# Side-chain replacements in a minibinder against ribosome-binding factor A

Target, bacterial ribosome-binding factor A: MHVKRADRVGVLVQREISDLLLTKIKDPRLDLVTITQVRISDNLQSARIYFCAAGGDERKESVLAGFHSAVGYLKRELGCRLELRNVPELKFIYDESFDRAAALNEVFETMHNETN

Starting minibinder: SEPERELIAFFLGLYVALQKTDKPDELYKKAKKYLRKNFGELMHSFQYRQHEKLAEKVLARRRAQ

All structures here were modelled, and every effect on binding is a prediction rather than a measurement.

## 1. K23→M and R61→K

As a variant of the starting design, the first reference, K23→M with R61→K was predicted to be a weaker binder. The binder's loop residue K23 had rested against target T115, whereas methionine found no lasting partner, and nearby binder T21 lost its hydrogen bond to target H112. In helix 3, lysine kept arginine's salt bridge to target D31. The visible losses thus lay in the loop, although neither replacement was tested alone.

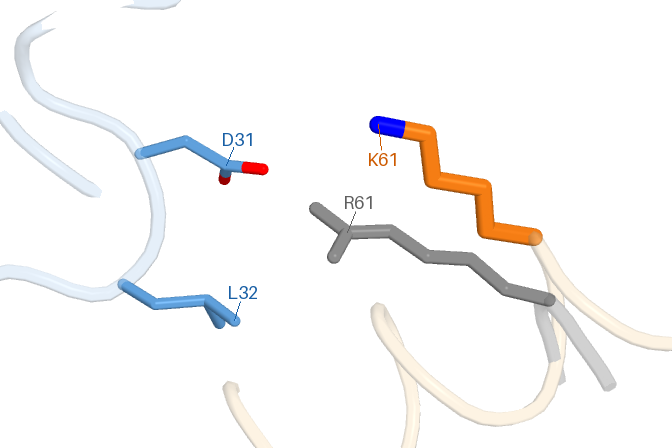
R61→K beside target D31 and L32, with the old side chain in gray, the new one in orange and target residues in blue. The close-ups each come from a single predicted structure, whose polar contacts are dashed; some don't hold up in repeat predictions, and the text doesn't count them.

## 2. A9→M and G13→W

The binder bearing A9→M and G13→W was expected to hold the target about as well as the reference, which was retained. Both small helix 1 residues had only grazed the target. Methionine reached target F98, R100, A101 and L104, and tryptophan covered target N105, F108, E109 and M111. However, binder L14 and A17 left target F108, and binder T21 lost its hydrogen bond, so the added bulk may merely have traded one set of contacts for another.

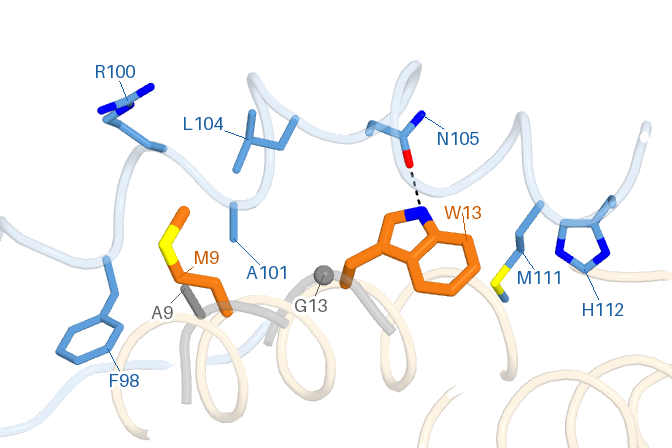
A9→M and G13→W with target F98, R100, A101, L104, N105 and M111.

## 3. L12→I and L27→I

In the L12→I, L27→I variant, the computed interaction with the target was essentially preserved, and the reference stood. In helix 1, L12 had nestled among target C52, A53, A54 and F98; isoleucine kept C52 and F98. In helix 2, position 27 gave up target M111. Both sites apparently tolerated a differently branched hydrocarbon.

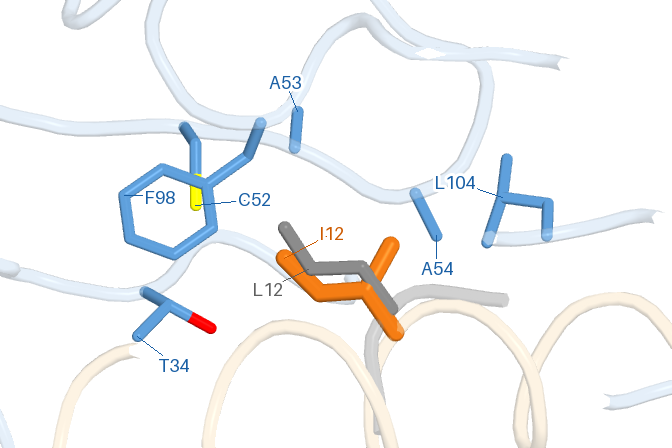
L12→I among target C52, A53, A54 and F98.

## 4. L12→E and K53→R

Combining L12→E with K53→R gave a weaker predicted binder than the reference. Glutamate hydrogen-bonded to target T34 and the A54 backbone but lost the packing against A53 and F98. In helix 3, arginine added a salt bridge to target D19, while binder L54 and K57 lost their contacts with target L22. Stripping water from a carboxylate in a largely nonpolar site may have cost more than the new bonds returned, though the arginine could also have contributed.

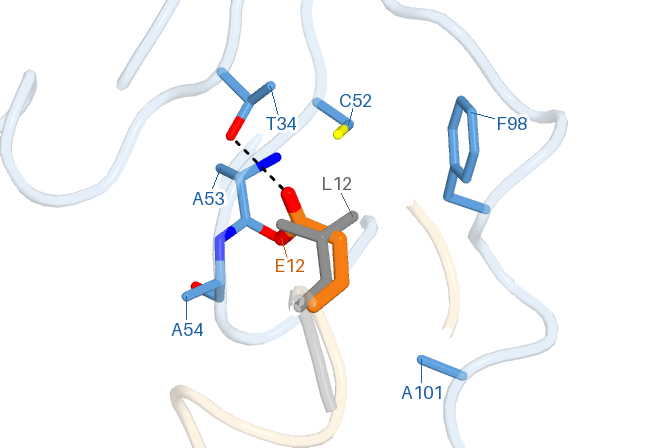
L12→E with target T34, C52, A53, A54 and F98.

## 5. Q47→L and Q50→H

The binder bearing Q47→L and Q50→H was predicted to stick to the target better than the reference, and took its place. In helix 3, histidine gave up glutamine's hydrogen bond to the backbone of target S18 but lay against both S18 and L22. Position 47 went from marginal contact to no steady contact, and binder F10 gained target V107. The flat imidazole ring may have fitted this surface better, although leucine's preference for helices could also have helped.

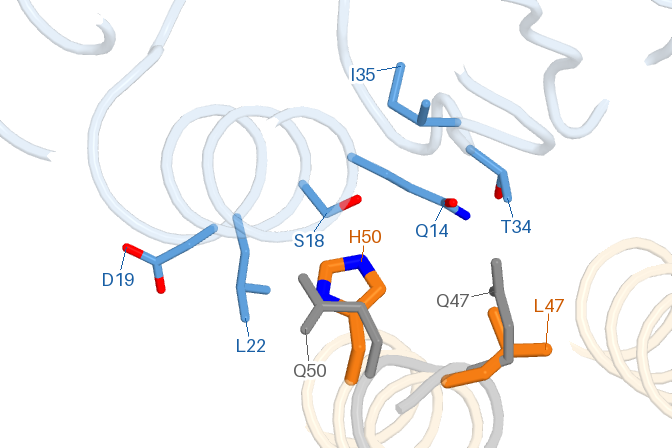
Q50→H and Q47→L near target Q14, S18, L22 and T34.

## 6. F46→L and L54→F

In the F46→L, L54→F variant, the modelled interaction was greatly weakened. Within helix 3, leucine at 46 kept target R15 but lost S18, while phenylalanine at 54 met target L22 and L32 as leucine had. Binder K57 lost its hydrogen bond to the target L22 backbone, and binder K30 its packing against target M111. The larger ring at 54 may have disturbed the seating of the helix, but these modest changes did not fully explain so large a decline.

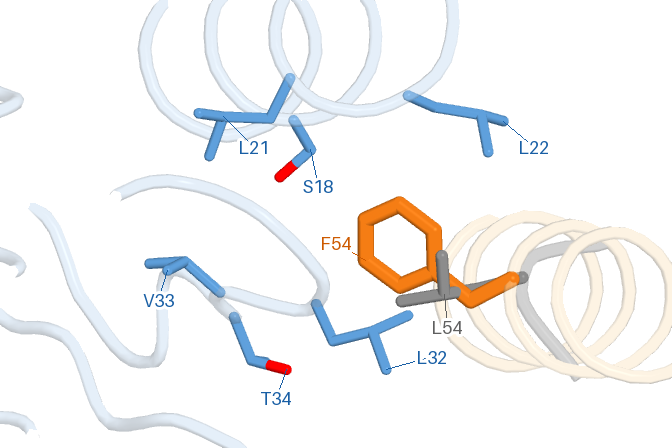
L54→F beside target L21, L22, L32 and V33.

## 7. G13→E and A17→R

As a variant of the reference, G13→E with A17→R was computed to be about equally effective, and was not adopted. Glutamate lay against target L104 and F108, which glycine had scarcely reached. One turn along helix 1, arginine kept alanine's contact with target F108 and added a hydrogen bond to N105. The additional contacts brought no clear advantage.

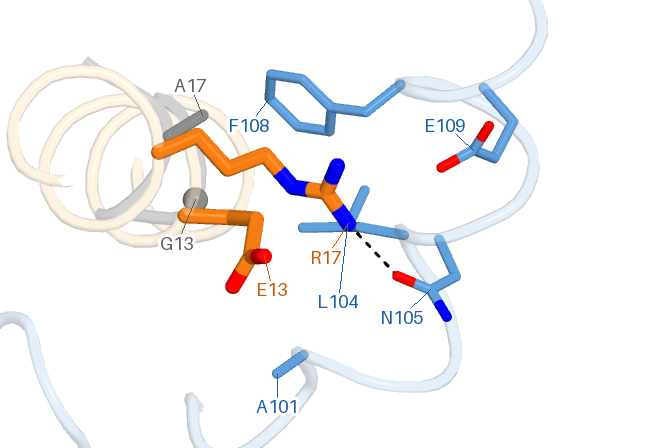
A17→R and G13→E facing target L104, N105 and F108.

## 8. G13→E and H51→N

The binder bearing G13→E and H51→N was predicted to stick about as well as the reference, which again stayed. Glutamate this time touched target A101 and L104. In helix 3, asparagine exchanged histidine's packing against target T34 for a hydrogen bond. Binder F10 lost target M111 and binder H50 lost target L22, possibly offsetting the gains.

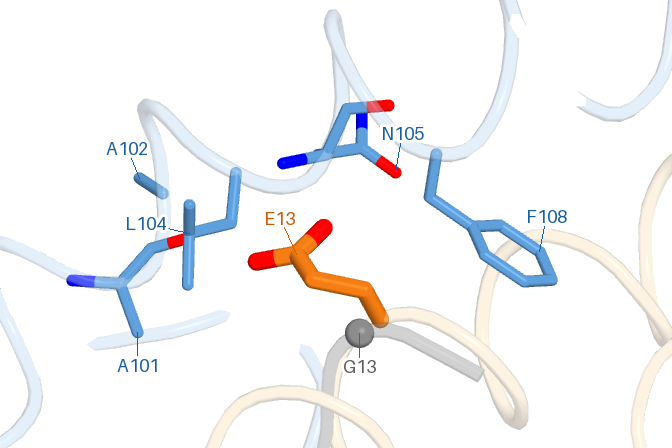
G13→E near target A101, L104 and F108.

## 9. Y15→I, A17→R, M43→E and H51→N

In the variant with Y15→I, A17→R, M43→E and H51→N, the predicted interaction was strengthened, and all four replacements entered the reference. Isoleucine in helix 1 kept target A54 but released L32, while position 43 in helix 2 had no steady partner before or after. Arginine hydrogen-bonded to target N105 and asparagine to target T34. Binder H50 gained a contact with target T34 and a hydrogen bond to the V33 backbone.

A17→R and H51→N had each appeared in a neutral variant, so the benefit may have come from their combination or from the other two replacements.

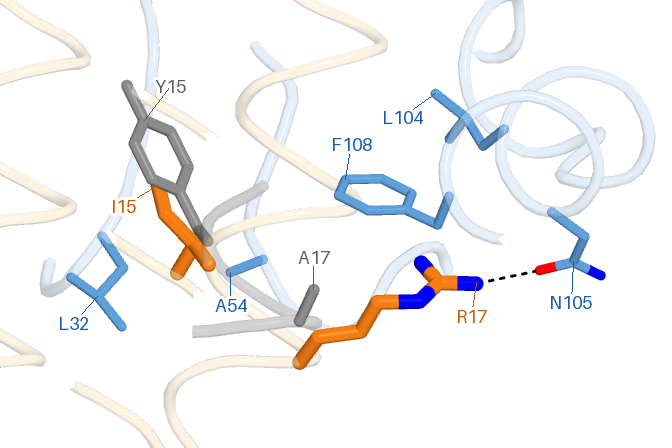
A17→R and Y15→I with target L32, A54, N105 and F108.

## 10. R5→M, A31→F, F46→Q and H50→K

Together, R5→M, A31→F, F46→Q and H50→K made a far weaker predicted binder than the reference. Methionine in helix 1 kept target F98 but lost arginine's polar bonds to D95 and S97, and phenylalanine in helix 2 settled against target M111. Glutamine at 46 retained only R15 of the target's Q14, R15 and S18 patch. Lysine at 50 paired with target D19, abandoning S18, L22, V33 and T34. An exposed salt bridge was probably poor compensation for two well-seated rings, although the four effects could not be separated.

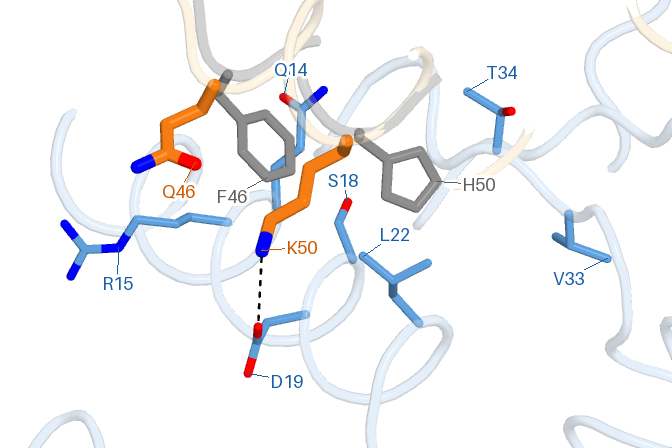
H50→K and F46→Q with target Q14, R15, S18, D19, L22, V33 and T34.

## 11. R5→L, A9→Y, F46→D and K57→E

The binder bearing R5→L, A9→Y, F46→D and K57→E was expected to hold the target less well than the reference. Leucine at 5 kept only target F98, and tyrosine at 9 spread over target F98, A103 and L104. Aspartate at 46 replaced the ring's broad packing with a salt bridge to target R15. In helix 3, K57 had paired with target D31, whereas glutamate made no steady contact. Lost packing and repulsion between like charges were plausible causes.

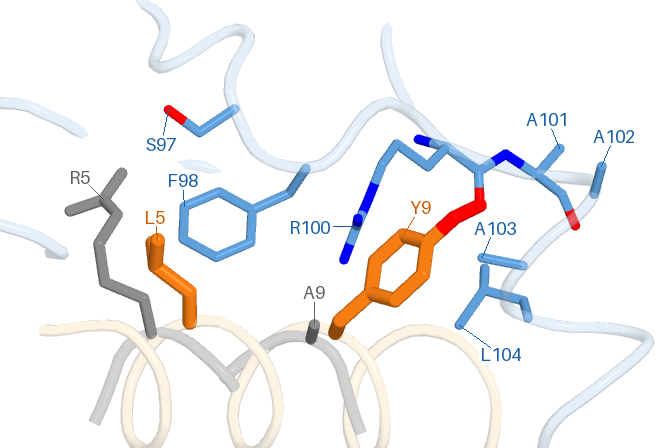
A9→Y and R5→L beside target S97, F98, A103 and L104.

## 12. L12→M and K53→E

In the L12→M, K53→E variant, the modelled interaction was roughly preserved, leaving the reference unchanged. Methionine held target C52 and A53 but lost F98, again suggesting that position 12 accepted various nonpolar shapes. Position 53 touched target L22 despite the charge reversal, presumably through the methylene groups that lysine and glutamate share.

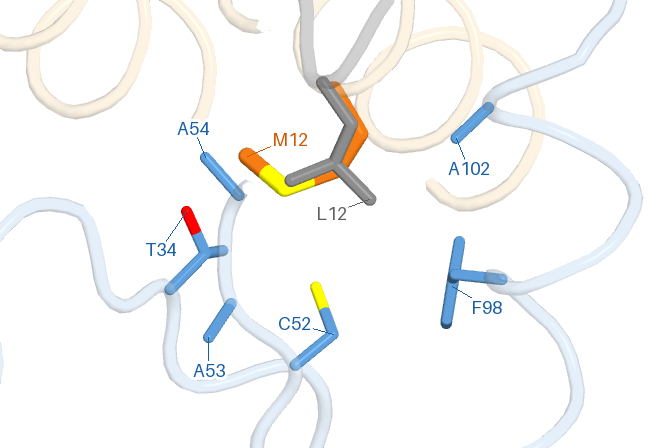
L12→M among target C52, A53, A54 and F98.

## 13. E4→M and G13→E

As a variant of the reference, E4→M with G13→E was predicted to be a stronger binder, and became the new reference. Glutamate at 13 spanned target A101, L104 and F108, while position 4, also in helix 1, still had no steady partner. Binder E2 formed a salt bridge with target R100, which binder A9 also touched. Binder R5 lost its bonds to target D95 and S97, suggesting that these were dispensable.

G13→E had twice appeared in neutral variants, so the gain may have depended on E4→M or on the replacements adopted since.

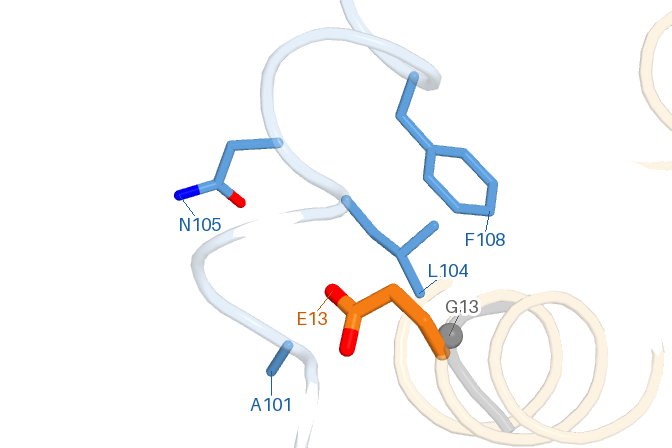
G13→E against target A101, L104, N105 and F108.

## 14. F46→L and K57→R

The binder bearing F46→L and K57→R was computed to stick about as well as the reference, and was not carried forward. Leucine kept target Q14 and R15 but lost S18. Arginine exchanged lysine's salt bridge to target D31 for a hydrogen bond to the L22 backbone. This tolerance of F46→L made L54→F the likelier cause of the decline in variant 6, although the surrounding sequences differed.

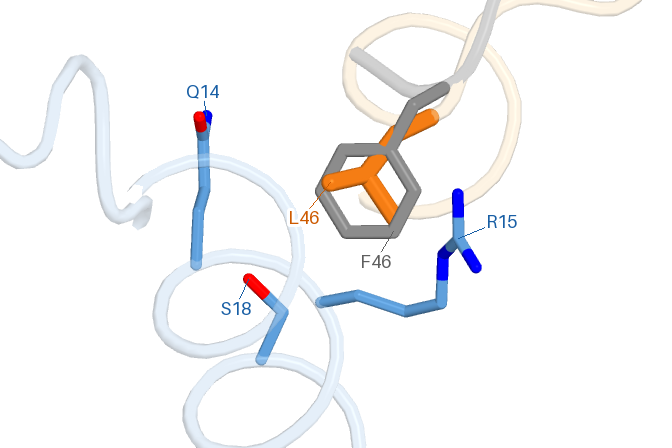
F46→L beside target Q14, R15 and S18.

## 15. I8→Y and H50→Q

In the I8→Y, H50→Q variant, the predicted interaction was greatly weakened. Tyrosine in helix 1 kept target F98 and added T34, T36 and a hydrogen bond to the I35 backbone. Glutamine at 50 held only target S18, losing L22, T34 and the bond to the V33 backbone. Together with variants 5 and 10, this suggested that histidine mattered here, though the bulky tyrosine may have carried its own cost.

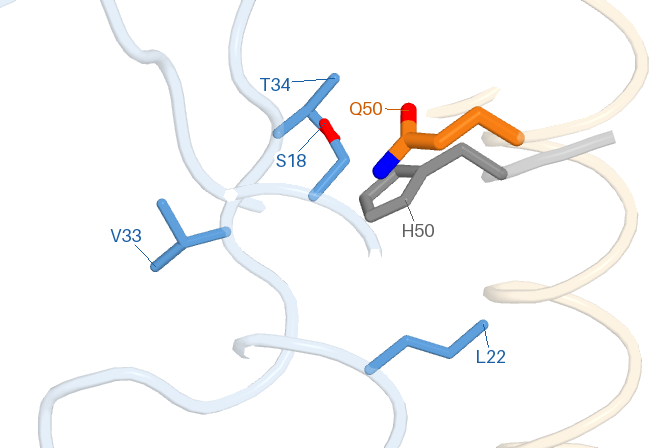
H50→Q with target S18, L22, V33 and T34.

## 16. R17→P and K53→R

Pairing R17→P with K53→R gave a weaker predicted binder than the reference. Proline still touched target F108 but lost the hydrogen bond to N105, and binder F10, E13 and L14 all parted from target F108. Arginine at 53 kept target L22. Lacking a backbone amide hydrogen, proline probably distorted helix 1, though K53→R had also appeared in the unfavorable variant 4.

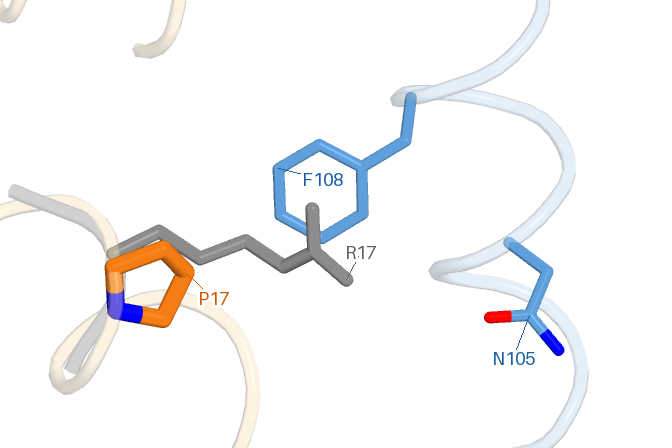
R17→P beside target N105 and F108.

## The resulting design

Variant 13 was the best overall and was predicted to bind far better than the starting design. It carried E4→M, G13→E, Y15→I, A17→R, M43→E, Q47→L, Q50→H and H51→N.

Final sequence: SEPMRELIAFFLELIVRLQKTDKPDELYKKAKKYLRKNFGELEHSFLYRHNEKLAEKVLARRRAQ

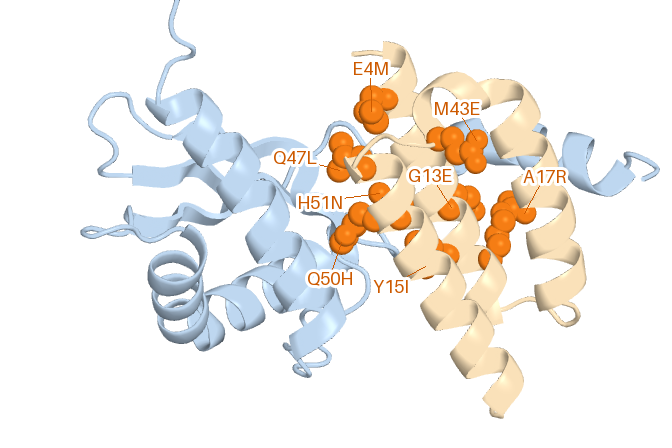
The final complex, with the target in pale blue, the binder in pale orange and side chains that differ from the start as orange spheres.

## What the predictions favored

Replacements always came in groups, so preferences at single positions remain inferences. Along binder helix 1, the predictions favored a nonpolar side chain at 12 against target C52 and A53, and coverage of target F108 by binder F10, E13, L14 and R17. Long charged side chains could serve here, probably packing through their hydrocarbon portions, with the arginine also bonding to target N105.

Along helix 3, they favored histidine at 50, set among target S18, L22 and T34 and bonded to the V33 backbone. Around it they favored phenylalanine or leucine at 46 against target Q14 and R15, and leucine at 54 against target L22 and L32. Asparagine at 51 suited target T34, and basic residues at 57 and 61 complemented target D31.

The changes to avoid, each associated with weaker predicted binding, were a carboxylate at 12 or 57, proline at 17, a polar side chain at 46, loss of histidine at 50 and phenylalanine at 54. New salt bridges and extra bulk did not reliably help, especially where existing packing was lost.